Reading a nanobody interface on an Asgard winged helix-turn-helix regulator

Target, a winged helix-turn-helix transcriptional regulator from the Asgard group: MESNEKSVVKDKQIENEMLITDPSTVPVLFHEKKQMILKLLIDKEMTIIDLKNETKMNPGTIKRHLENLIEKNLVIQSRTAKSEHGITMKYYRATANQFNVKLLWPIKEKS
Starting binder, a nanobody: DVQLVESGGGLVQPGGSLRLSCAASESISGINIIAWYRQGPGEQRELVAVIFGGGNTNYADSVKGRFTISRDNAKNMVYLLMSNLRPEDTAVYYCNRNNQDPWGQGTQVTVSS

Folding the sequences together gives this model.
Amino acid sequence: MESNEKSVVKDKQIENEMLITDPSTVPVLFHEKKQMILKLLIDKEMTIIDLKNETKMNPGTIKRHLENLIEKNLVIQSRTAKSEHGITMKYYRATANQFNVKLLWPIKEKS
Amino acid sequence: DVQLVESGGGLVQPGGSLRLSCAASESISGINIIAWYRQGPGEQRELVAVIFGGGNTNYADSVKGRFTISRDNAKNMVYLLMSNLRPEDTAVYYCNRNNQDPWGQGTQVTVSS
Repeated sequence: MESNEKSVVKDKQIENEMLITDPSTVPVLFHEKKQMILKLLIDKEMTIIDLKNETKMNPGTIKRHLENLIEKNLVIQSRTAKSEHGITMKYYRATANQFNVKLLWPIKEKS
Repeated sequence: DVQLVESGGGLVQPGGSLRLSCAASESISGINIIAWYRQGPGEQRELVAVIFGGGNTNYADSVKGRFTISRDNAKNMVYLLMSNLRPEDTAVYYCNRNNQDPWGQGTQVTVSS
């Protein structure tokens, strides 16, 4: 009985594709620093410290970018964990592998 | 703006079960993310479970295998079925669209022997 595979962890945690209809999300998707963060979070969940190590941004800047990405539903706080010293670590992940942007103009169906 | 109202909390013994409900003020069929959070005494609010518009789900490690999030778009409801409850699950539970203001009043879950 060796079917304790961990293959399920990756495939069902986020969407394959998420439809974006909010036009205010577009500038966020094209923001250079936010793209760097989002691309990393598509690959795997990461903490702010992980993101600092990969992007060389200071943690306060990363936190502010994450808040904006969360506001636009591009990122979730995916889980928490305790470090060996009892500190709560927050992990973040992209909400989808791909984002399909569809806009209608004029924007009267936004209600 | 969608308003989300939590209900279904209560007092339950360890090992017990409880189903929380999240009622939306309007259609949720177009909403990509709805999640349950909880806040214990003196703790920060933490994510418990997420359900996406496509039906995929994500759970905090502490509740995996015990909690199930689901949505009923026809009723504009999201549910959190909590099984095998433990004292550490004691918290106010909140339903939200992805950690965004405003938050509801929440529903208290107390697990005590």

Residues are numbered sequentially along each chain shown. Structures and outcomes alike come from computation: every gain or loss in binding described here is a model's prediction, and none has been measured.

The site on the target combines a loop (Asp11 to Glu15), the nearby strand residue Met18, a helix end (Ile70 and Glu71), Asn73 in a loop, a strand running from Val75 to Ala81, and Thr95. It offers greasy side chains, exposed backbone, and charges of both signs.

In the starting nanobody, Phe52 of CDR2 packs against the target's Ile14, Glu15, Met18 and Thr95. Asn56 and Asn58, also in CDR2, sit over Lys12 and Gln13. In CDR3, Asn98 hydrogen-bonds to the backbone of Ile70 and Val75 and to Asn73, while Gln100 lies on Glu71. Asn32 and Ile33 of CDR1 cover Met18, Asn73 and Thr95. From the framework, Leu47 packs on Ser78, Glu46 hydrogen-bonds to Thr80, and Asp61 forms a salt bridge with Arg79.

Each mutant below is compared with the baseline, meaning the best design so far.

1. Q: The first mutant is V50L/G54S, both in CDR2. Val50 only grazes the target's Ile76, and Gly54 uses its backbone to hydrogen-bond Glu15. What do a longer greasy side chain and a small hydroxyl do here?

A: The pair is favored by the calculation and becomes the baseline. Leu50 now packs on Ile76, and Ser54 reaches Glu15 with its side chain. Leu47 gains contacts with Gln77, while Asn32 loses its hold on Met18 and Leu19. A likely reason is that leucine's extra length fills space beside Ile76, though the two swaps are not tested apart.

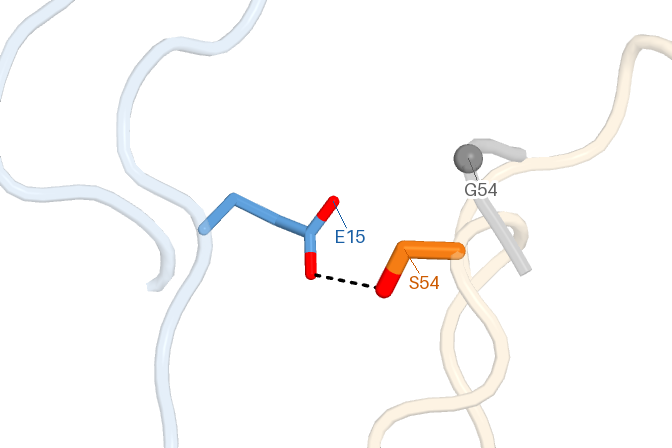
Close-up of G54S beside the target's Glu15, with the old side chain gray, the new one orange and the target blue. In every panel, a dashed line is a polar contact in that particular model; some don't hold up in repeat predictions, and the text doesn't count them.

2. Q: Next comes N32D/S54L. Asn32, in CDR1, lightly touches Met18, and Ser54 hydrogen-bonds to Glu15. Can a charge at 32 and a greasy chain at 54 take over?

A: Predicted binding is far weaker, so the baseline stays. The model offers no pose firm enough to read new contacts from. Leucine cannot hydrogen-bond to Glu15 through its side chain, which may contribute, but the effect of Asp32 is not separated out.

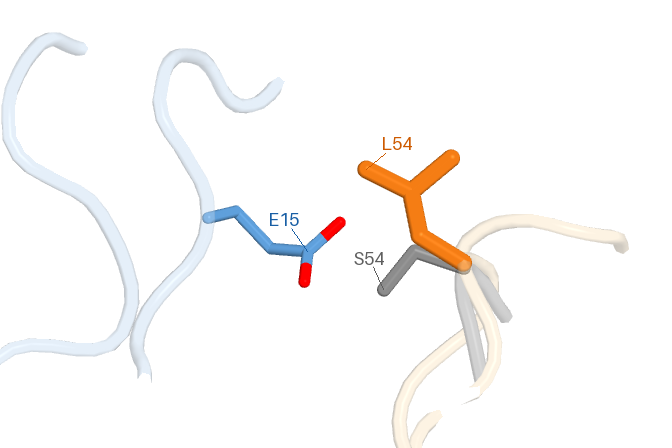
Close-up of S54L near the target's Glu15, with the mutant laid onto the earlier design's pose.

3. Q: N56E/N98W/N99K changes one CDR2 and two CDR3 residues. Asn56 packs on Gln13 and hydrogen-bonds to Glu15; Asn98 holds the backbone of Ile70 and Val75 as well as Asn73; Asn99 brushes Ile70. How does the interface take three larger or charged side chains?

A: This mutant is predicted to be severely damaging and is set aside. Its binding pose is too uncertain to interpret. One plausible contributor is Glu56, which brings a negative charge close to the target's own Glu15, but any of the three swaps could be responsible.

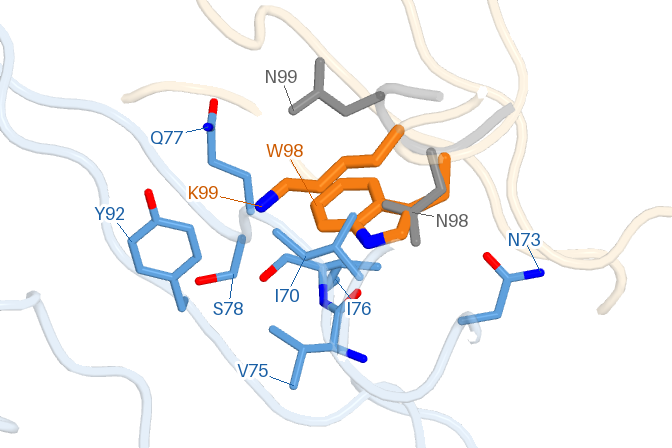
Close-up of N98W and N99K near the target's Ile70, Asn73, Val75 and Ile76, with the mutant laid onto the earlier design's pose.

4. Q: N98D is a single swap in CDR3. The asparagine makes hydrogen bonds to the backbone of Ile70 and Val75 and to the side chain of Asn73. Aspartate is almost the same size; is it an adequate stand-in?

A: By the score it is greatly inferior, and the baseline keeps Asn98. No dependable set of contacts emerges for Asp98. Because size barely changes, the likely problem is the trade of a neutral amide for a negatively charged group.

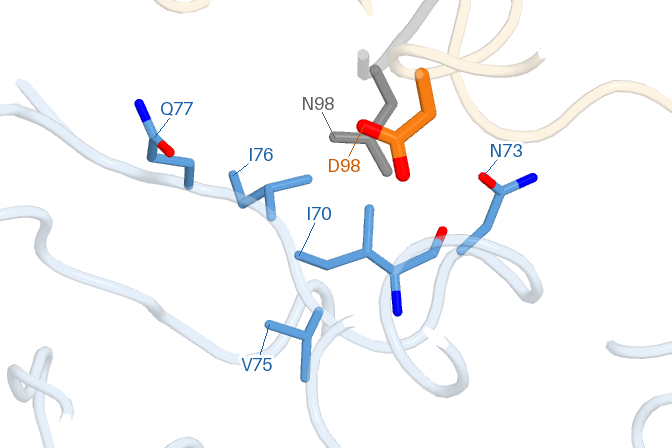
Close-up of N98D near the target's Ile70, Asn73 and Val75.

5. Q: F52N tests the middle of CDR2 alone. Phe52 packs on Glu15, Ile76 and Thr95. What happens when the aromatic ring gives way to a small polar amide?

A: Computed binding goes down sharply, and Phe52 remains. The prediction does not settle on a credible placement for the mutant. The inference is that asparagine is too small and too polar to replace the ring's greasy surface.

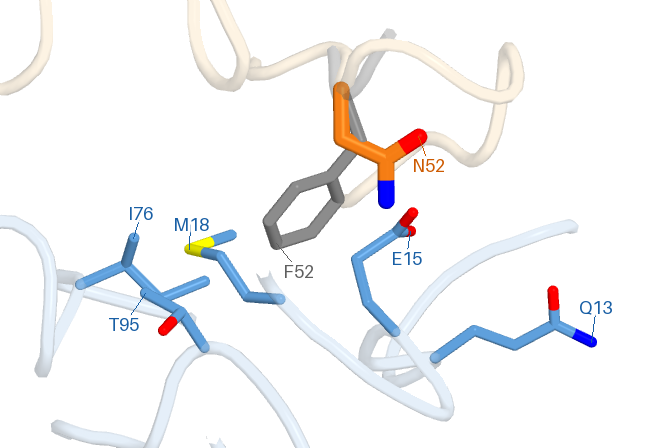
Close-up of F52N near the target's Glu15, Ile76 and Thr95, with the mutant laid onto the earlier design's pose.

6. Q: L50E/F52W/N98D spans CDR2 and CDR3. Leu50 packs on Ile76, Phe52 on Glu15, Ile76 and Thr95, and Asn98 keeps its hydrogen bonds to Ile70, Asn73 and Val75. Does a bigger aromatic at 52 help in this company?

A: The calculation strongly disfavors the mutant, and nothing is carried forward. Again the contacts cannot be read with confidence. N98D alone is already predicted to be very costly, so it may account for much of the drop; Trp52 and Glu50 cannot be judged from this test.

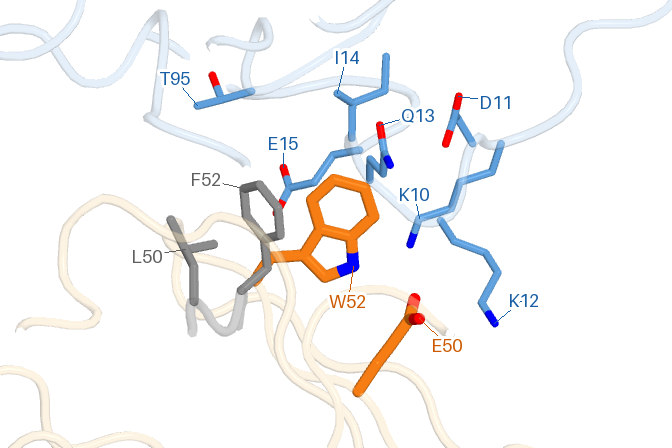
Close-up of F52W and L50E near the target's Ile14, Glu15 and Thr95.

7. Q: S54Y/N58H/Y59Q rewrites part of CDR2. Ser54 hydrogen-bonds to Glu15, Asn58 to the backbone of Gln13, and Tyr59 skims Asp11, Ser78 and Arg79. Will this edge accept two larger rings and the loss of another?

A: Predicted binding is much weaker, leaving the baseline as it was. The modelled complex is not reliable enough to show what replaces the old contacts. Tyrosine is far bulkier than serine and may crowd position 54, but the three swaps remain entangled.

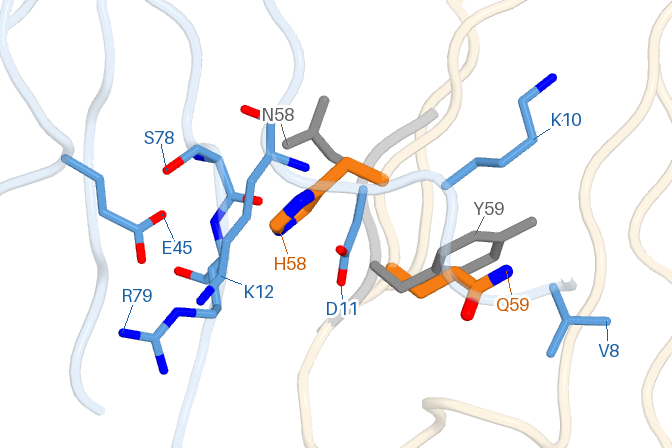
Close-up of N58H and Y59Q near the target's Asp11, Ser78 and Arg79, with the mutant laid onto the earlier design's pose.

8. Q: Y59F removes just one hydroxyl group, at the end of CDR2. Tyr59 lightly touches Asp11, Ser78 and Arg79. Is that hydroxyl worth keeping?

A: The swap is predicted to be advantageous, and Phe59 enters the baseline. It still brushes Ser78 and Arg79 but no longer reaches Asp11. The contacts therefore do not explain the gain; they suggest only that the hydroxyl is dispensable.

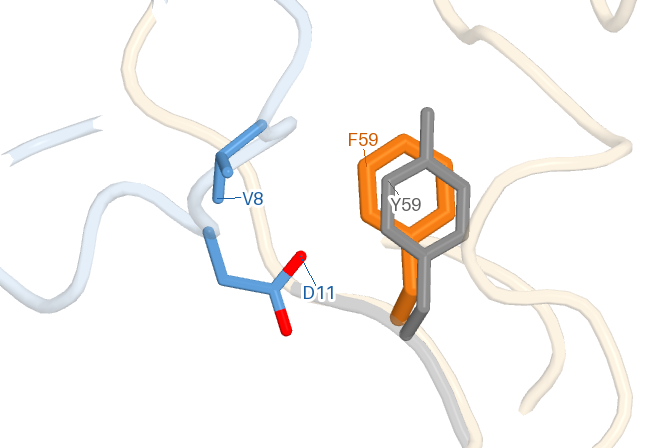
Close-up of Y59F near the target's Val8 and Asp11.

9. Q: N56Q/N98Y alters two asparagines. Asn56 hydrogen-bonds to the backbone of Ile14 and to Glu15. Asn98 bonds to the backbone of Ile70 and Val75 and to Asn73, and also packs on Ile76. Can a longer amide and an aromatic ring do these jobs?

A: The mutant is inferior by a wide margin in the score, so both asparagines stay. No trustworthy arrangement is available for either new side chain. Tyrosine's bulk is a reasonable suspect where a compact amide sat, though Gln56 may share the blame.

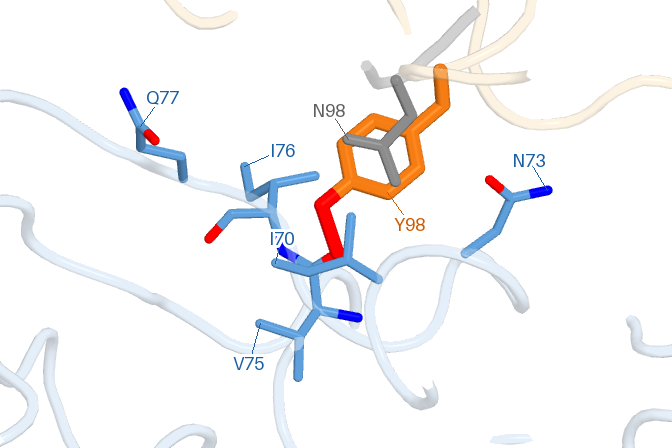
Close-up of N98Y near the target's Ile70, Asn73, Val75 and Ile76.

10. Q: N32G/F52L/N58V trims CDR1 and makes CDR2 greasier. Asn32 touches Met18; Phe52 packs on Ile14, Glu15, Ile76 and Thr95; Asn58 lies lightly against Lys12, Gln13, Ile76 and Ser78. Is leucine at 52 greasy enough?

A: Computed binding falls steeply and the baseline is unchanged. The mutant's position on the target is left unresolved. Leucine is hydrophobic but lacks the flat aromatic ring, which may matter here; Gly32 and Val58 could also contribute.

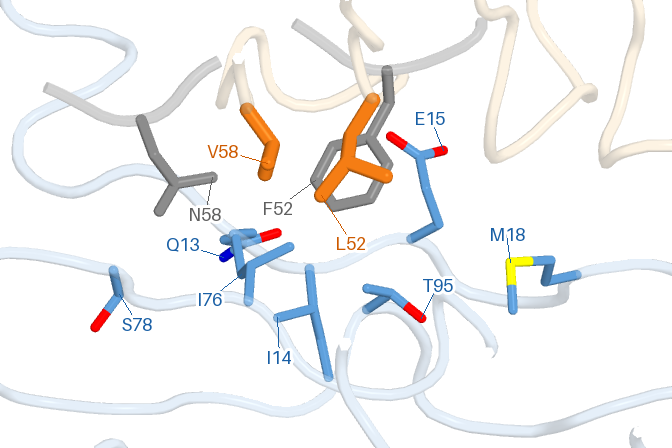
Close-up of F52L and N58V near the target's Gln13, Ile14, Glu15 and Ile76.

11. Q: S29A/G53S/Q100K touches all three CDRs. Ser29 and Gly53 have no steady contact with the target. Gln100 hydrogen-bonds to the backbone of Ile70 and Glu71 and to Asn73, and packs on Glu71. What does a positive charge at 100 change?

A: The calculation favors this mutant, which becomes the baseline. Lys100 keeps its contacts with Glu71 and Asn73 but gives up the bond to Ile70, while positions 29 and 53 still lack steady contact. Lysine's charge is opposite to that of Glu71, a possible source of the gain, although the three swaps arrive together.

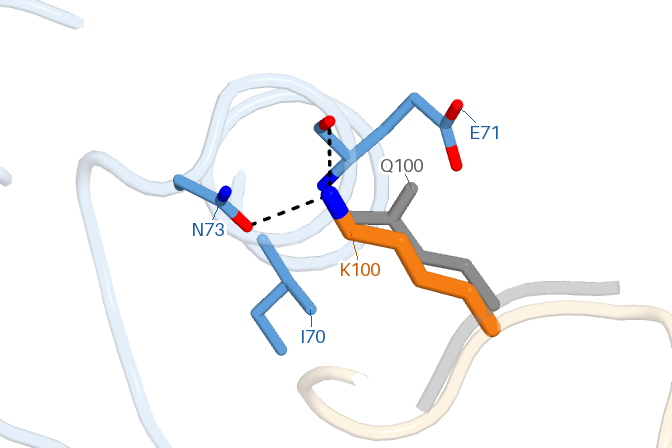
Close-up of Q100K near the target's Ile70, Glu71 and Asn73.

12. Q: I33A/N56A cuts two side chains down to a methyl group. Ile33, in CDR1, packs on Asn73 and Ile76; Asn56 packs on Lys12 and hydrogen-bonds to the Ile14 backbone and to Glu15. How much do they matter?

A: Together the swaps are predicted to be highly damaging, and the baseline holds. A clear picture of the altered interface is missing. Alanine can supply neither isoleucine's greasy bulk nor asparagine's hydrogen bonds, but the test does not say which loss weighs more.

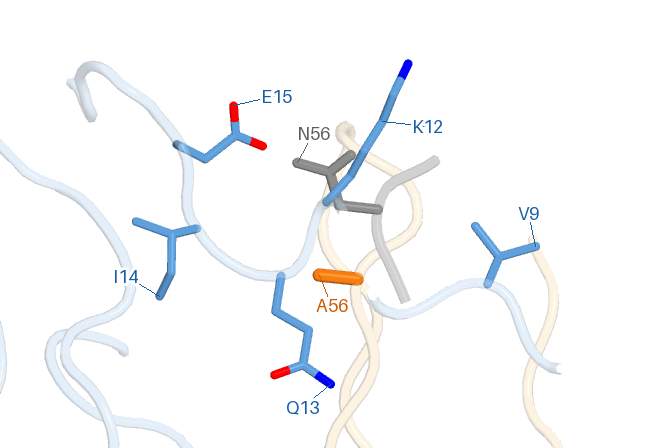
Close-up of N56A near the target's Lys12, Ile14 and Glu15.

13. Q: F52I/F59Y puts a branched greasy chain at 52 and restores the tyrosine at 59. Phe52 packs on Ile14, Glu15, Ile76 and Thr95; Phe59 merely skims Ser78 and Arg79. Does isoleucine suit the central spot?

A: Predicted binding drops by a large amount, so both phenylalanines remain. The model cannot place this mutant convincingly. Isoleucine is greasy but smaller than phenylalanine and not aromatic, a likely handicap, with some contribution from Tyr59 possible.

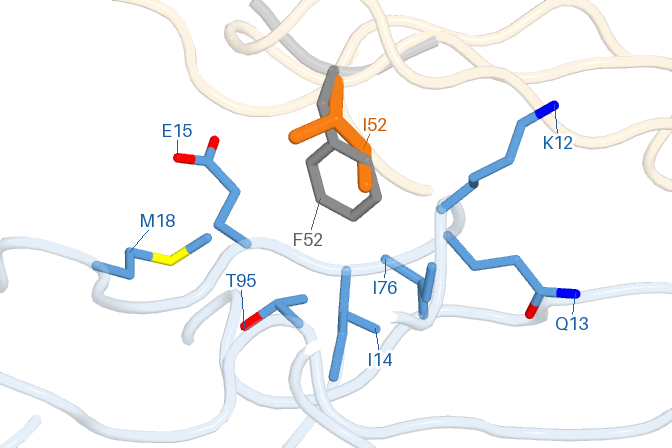
Close-up of F52I near the target's Ile14, Glu15, Ile76 and Thr95.

14. Q: T57S/F59L/K100P combines two CDR2 swaps with one in CDR3. Thr57 grazes Asp11, Lys12 and Gln13, and Phe59 grazes Ser78 and Arg79. Lys100 hydrogen-bonds to the Glu71 backbone and to Asn73, and packs on Glu71. What can proline offer at 100?

A: The mutant is heavily disfavored by the calculation and is not kept. Pro100 and Leu59 make no steady contact, and Ser57 touches only Gln13. Asn32 gains Met18 and Ile33 gains Thr95, but Leu47 loses Gln77 and Asn58 loses Ser78. Proline has no charge or polar side chain group to replace lysine's contacts, a likely part of the loss.

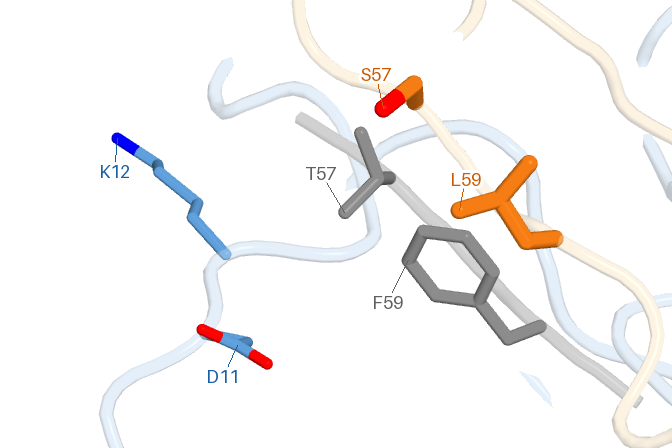
Close-up of T57S and F59L near the target's Asp11 and Lys12.

15. Q: N58D/F59Y/K100Q returns 59 and 100 to their starting residues and adds a charge at 58. Asn58 hydrogen-bonds to the Gln13 backbone and packs on Gln13 and Ser78; Phe59 skims Ser78 and Arg79; Lys100 holds Glu71 and Asn73. Can Asp58 find a partner?

A: It does, yet the mutant is far inferior by the score and the baseline stands. Asp58 packs on Lys12 and forms a salt bridge with Arg93. Gln100 bonds to the Ile70 and Glu71 backbone but loses Asn73, Tyr59 has no steady contact, Leu47 loses Gln77, and Leu50 loses Ile76. Since Tyr59 and Gln100 both sat in earlier baselines, Asp58 is the main suspect, not a proven cause.

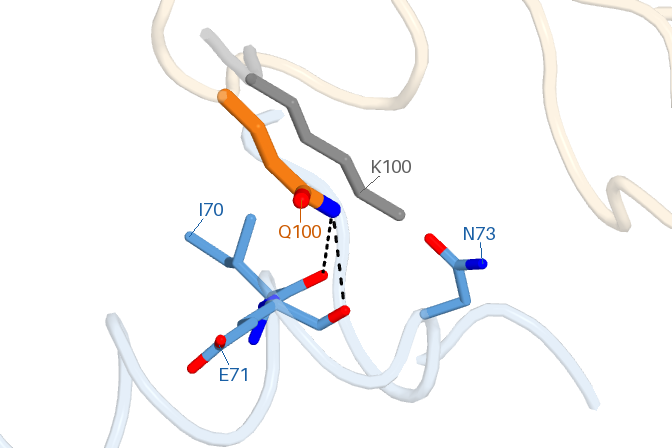
Close-up of K100Q near the target's Ile70, Glu71 and Asn73.

16. Q: F52S/S54T changes two nearby CDR2 residues. Phe52 packs on Ile14, Glu15, Ile76 and Thr95, and Ser54 hydrogen-bonds to Glu15. Threonine keeps a hydroxyl, but can serine serve at 52?

A: Computed binding goes down greatly, and neither swap is adopted. The new contacts stay undefined. Serine is small and polar, so the likely cost is the lost greasy surface at 52; Thr54 cannot be judged separately.

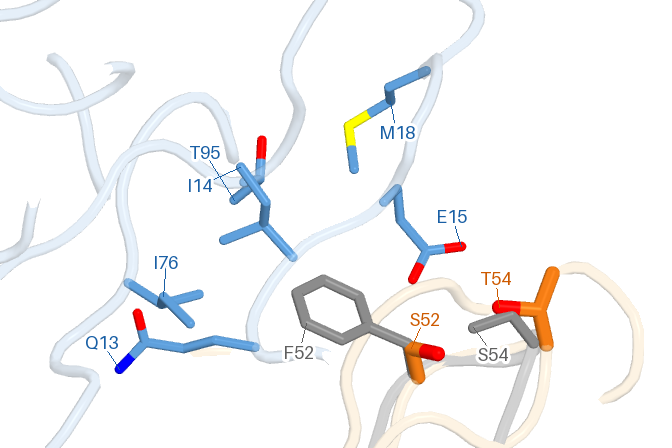
Close-up of F52S and S54T near the target's Ile14, Glu15, Ile76 and Thr95, with the mutant laid onto the earlier design's pose.

17. Q: L50V tests one CDR2 position by itself. Leu50 packs on Ile76, and valine is the starting residue there. Does the shorter side chain do as well?

A: Predicted binding is weaker, plainly though not drastically, and Leu50 stays. Val50 only grazes Ile76 and Gln77. Asn32 gains Met18 and Ile33 gains Thr95, while Asp61 no longer packs on Arg79. The simplest inference is that valine is too short to cover Ile76 well.

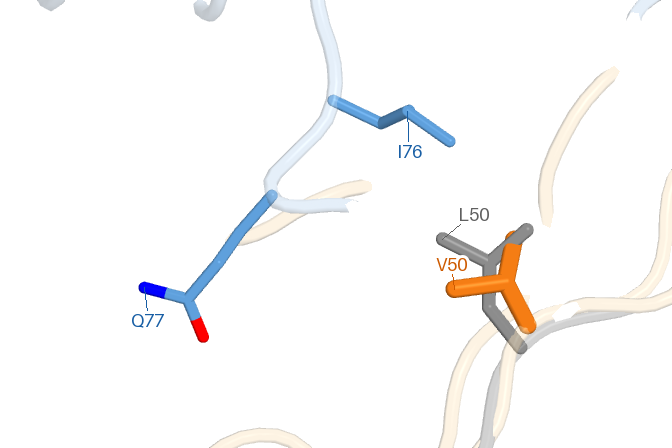
Close-up of L50V near the target's Ile76 and Gln77.

The overall best is therefore the mutant from paragraph 11, which carries S29A/V50L/G53S/G54S/Y59F/Q100K relative to the start. Its predicted binding is far stronger than the starting design's, and its modelled interface is moderately confident.

Final design: DVQLVESGGGLVQPGGSLRLSCAASESIAGINIIAWYRQGPGEQRELVALIFSSGNTNFADSVKGRFTISRDNAKNMVYLLMSNLRPEDTAVYYCNRNNKDPWGQGTQVTVSS

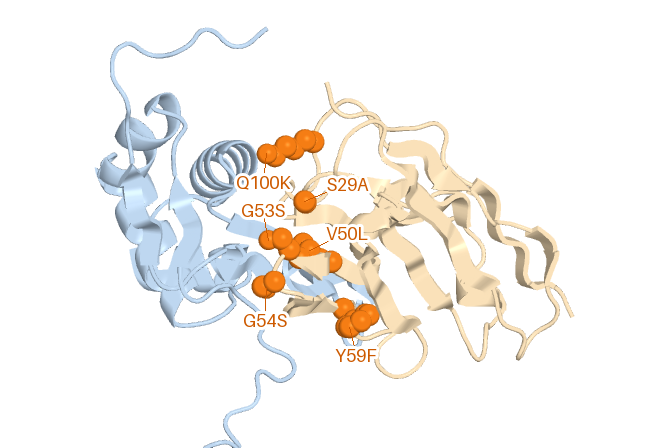
The whole final complex, with the target pale blue, the binder pale orange and the side chains that differ from the start shown as orange spheres.

What does this target want from a binder? The predictions favor a greasy center framed by precise polar contacts. At binder position 52 they favor phenylalanine, facing Ile14, Glu15, Ile76 and Thr95. Asparagine fails there alone, and leucine, isoleucine, serine and tryptophan fail in combinations. At 50, leucine is preferred to valine for covering Ile76. Ile33 adds greasy contact nearby, though its only test is shared with Asn56.

Position 98 calls for a compact, neutral amide to hold Ile70, Asn73 and Val75. Aspartate is predicted to be very costly by itself, and mutants with tryptophan or tyrosine also fall. Asn56 appears to suit Lys12, Ile14 and Glu15, since mutants with glutamate, glutamine or alanine all do poorly, but always alongside other swaps. The same doubt applies to Asn58 near Gln13, and to Ser54, whose small hydroxyl meets Glu15.

At 59, phenylalanine is preferred to tyrosine, for reasons the contacts leave open. At 100, a long side chain able to hydrogen-bond fits beside Glu71 and Asn73; lysine arrives in a favored trio, while proline appears in a failed one. The predictions advise against shrinking or polarizing the center, charging position 98, and counting on a new salt bridge to repay lost contacts elsewhere.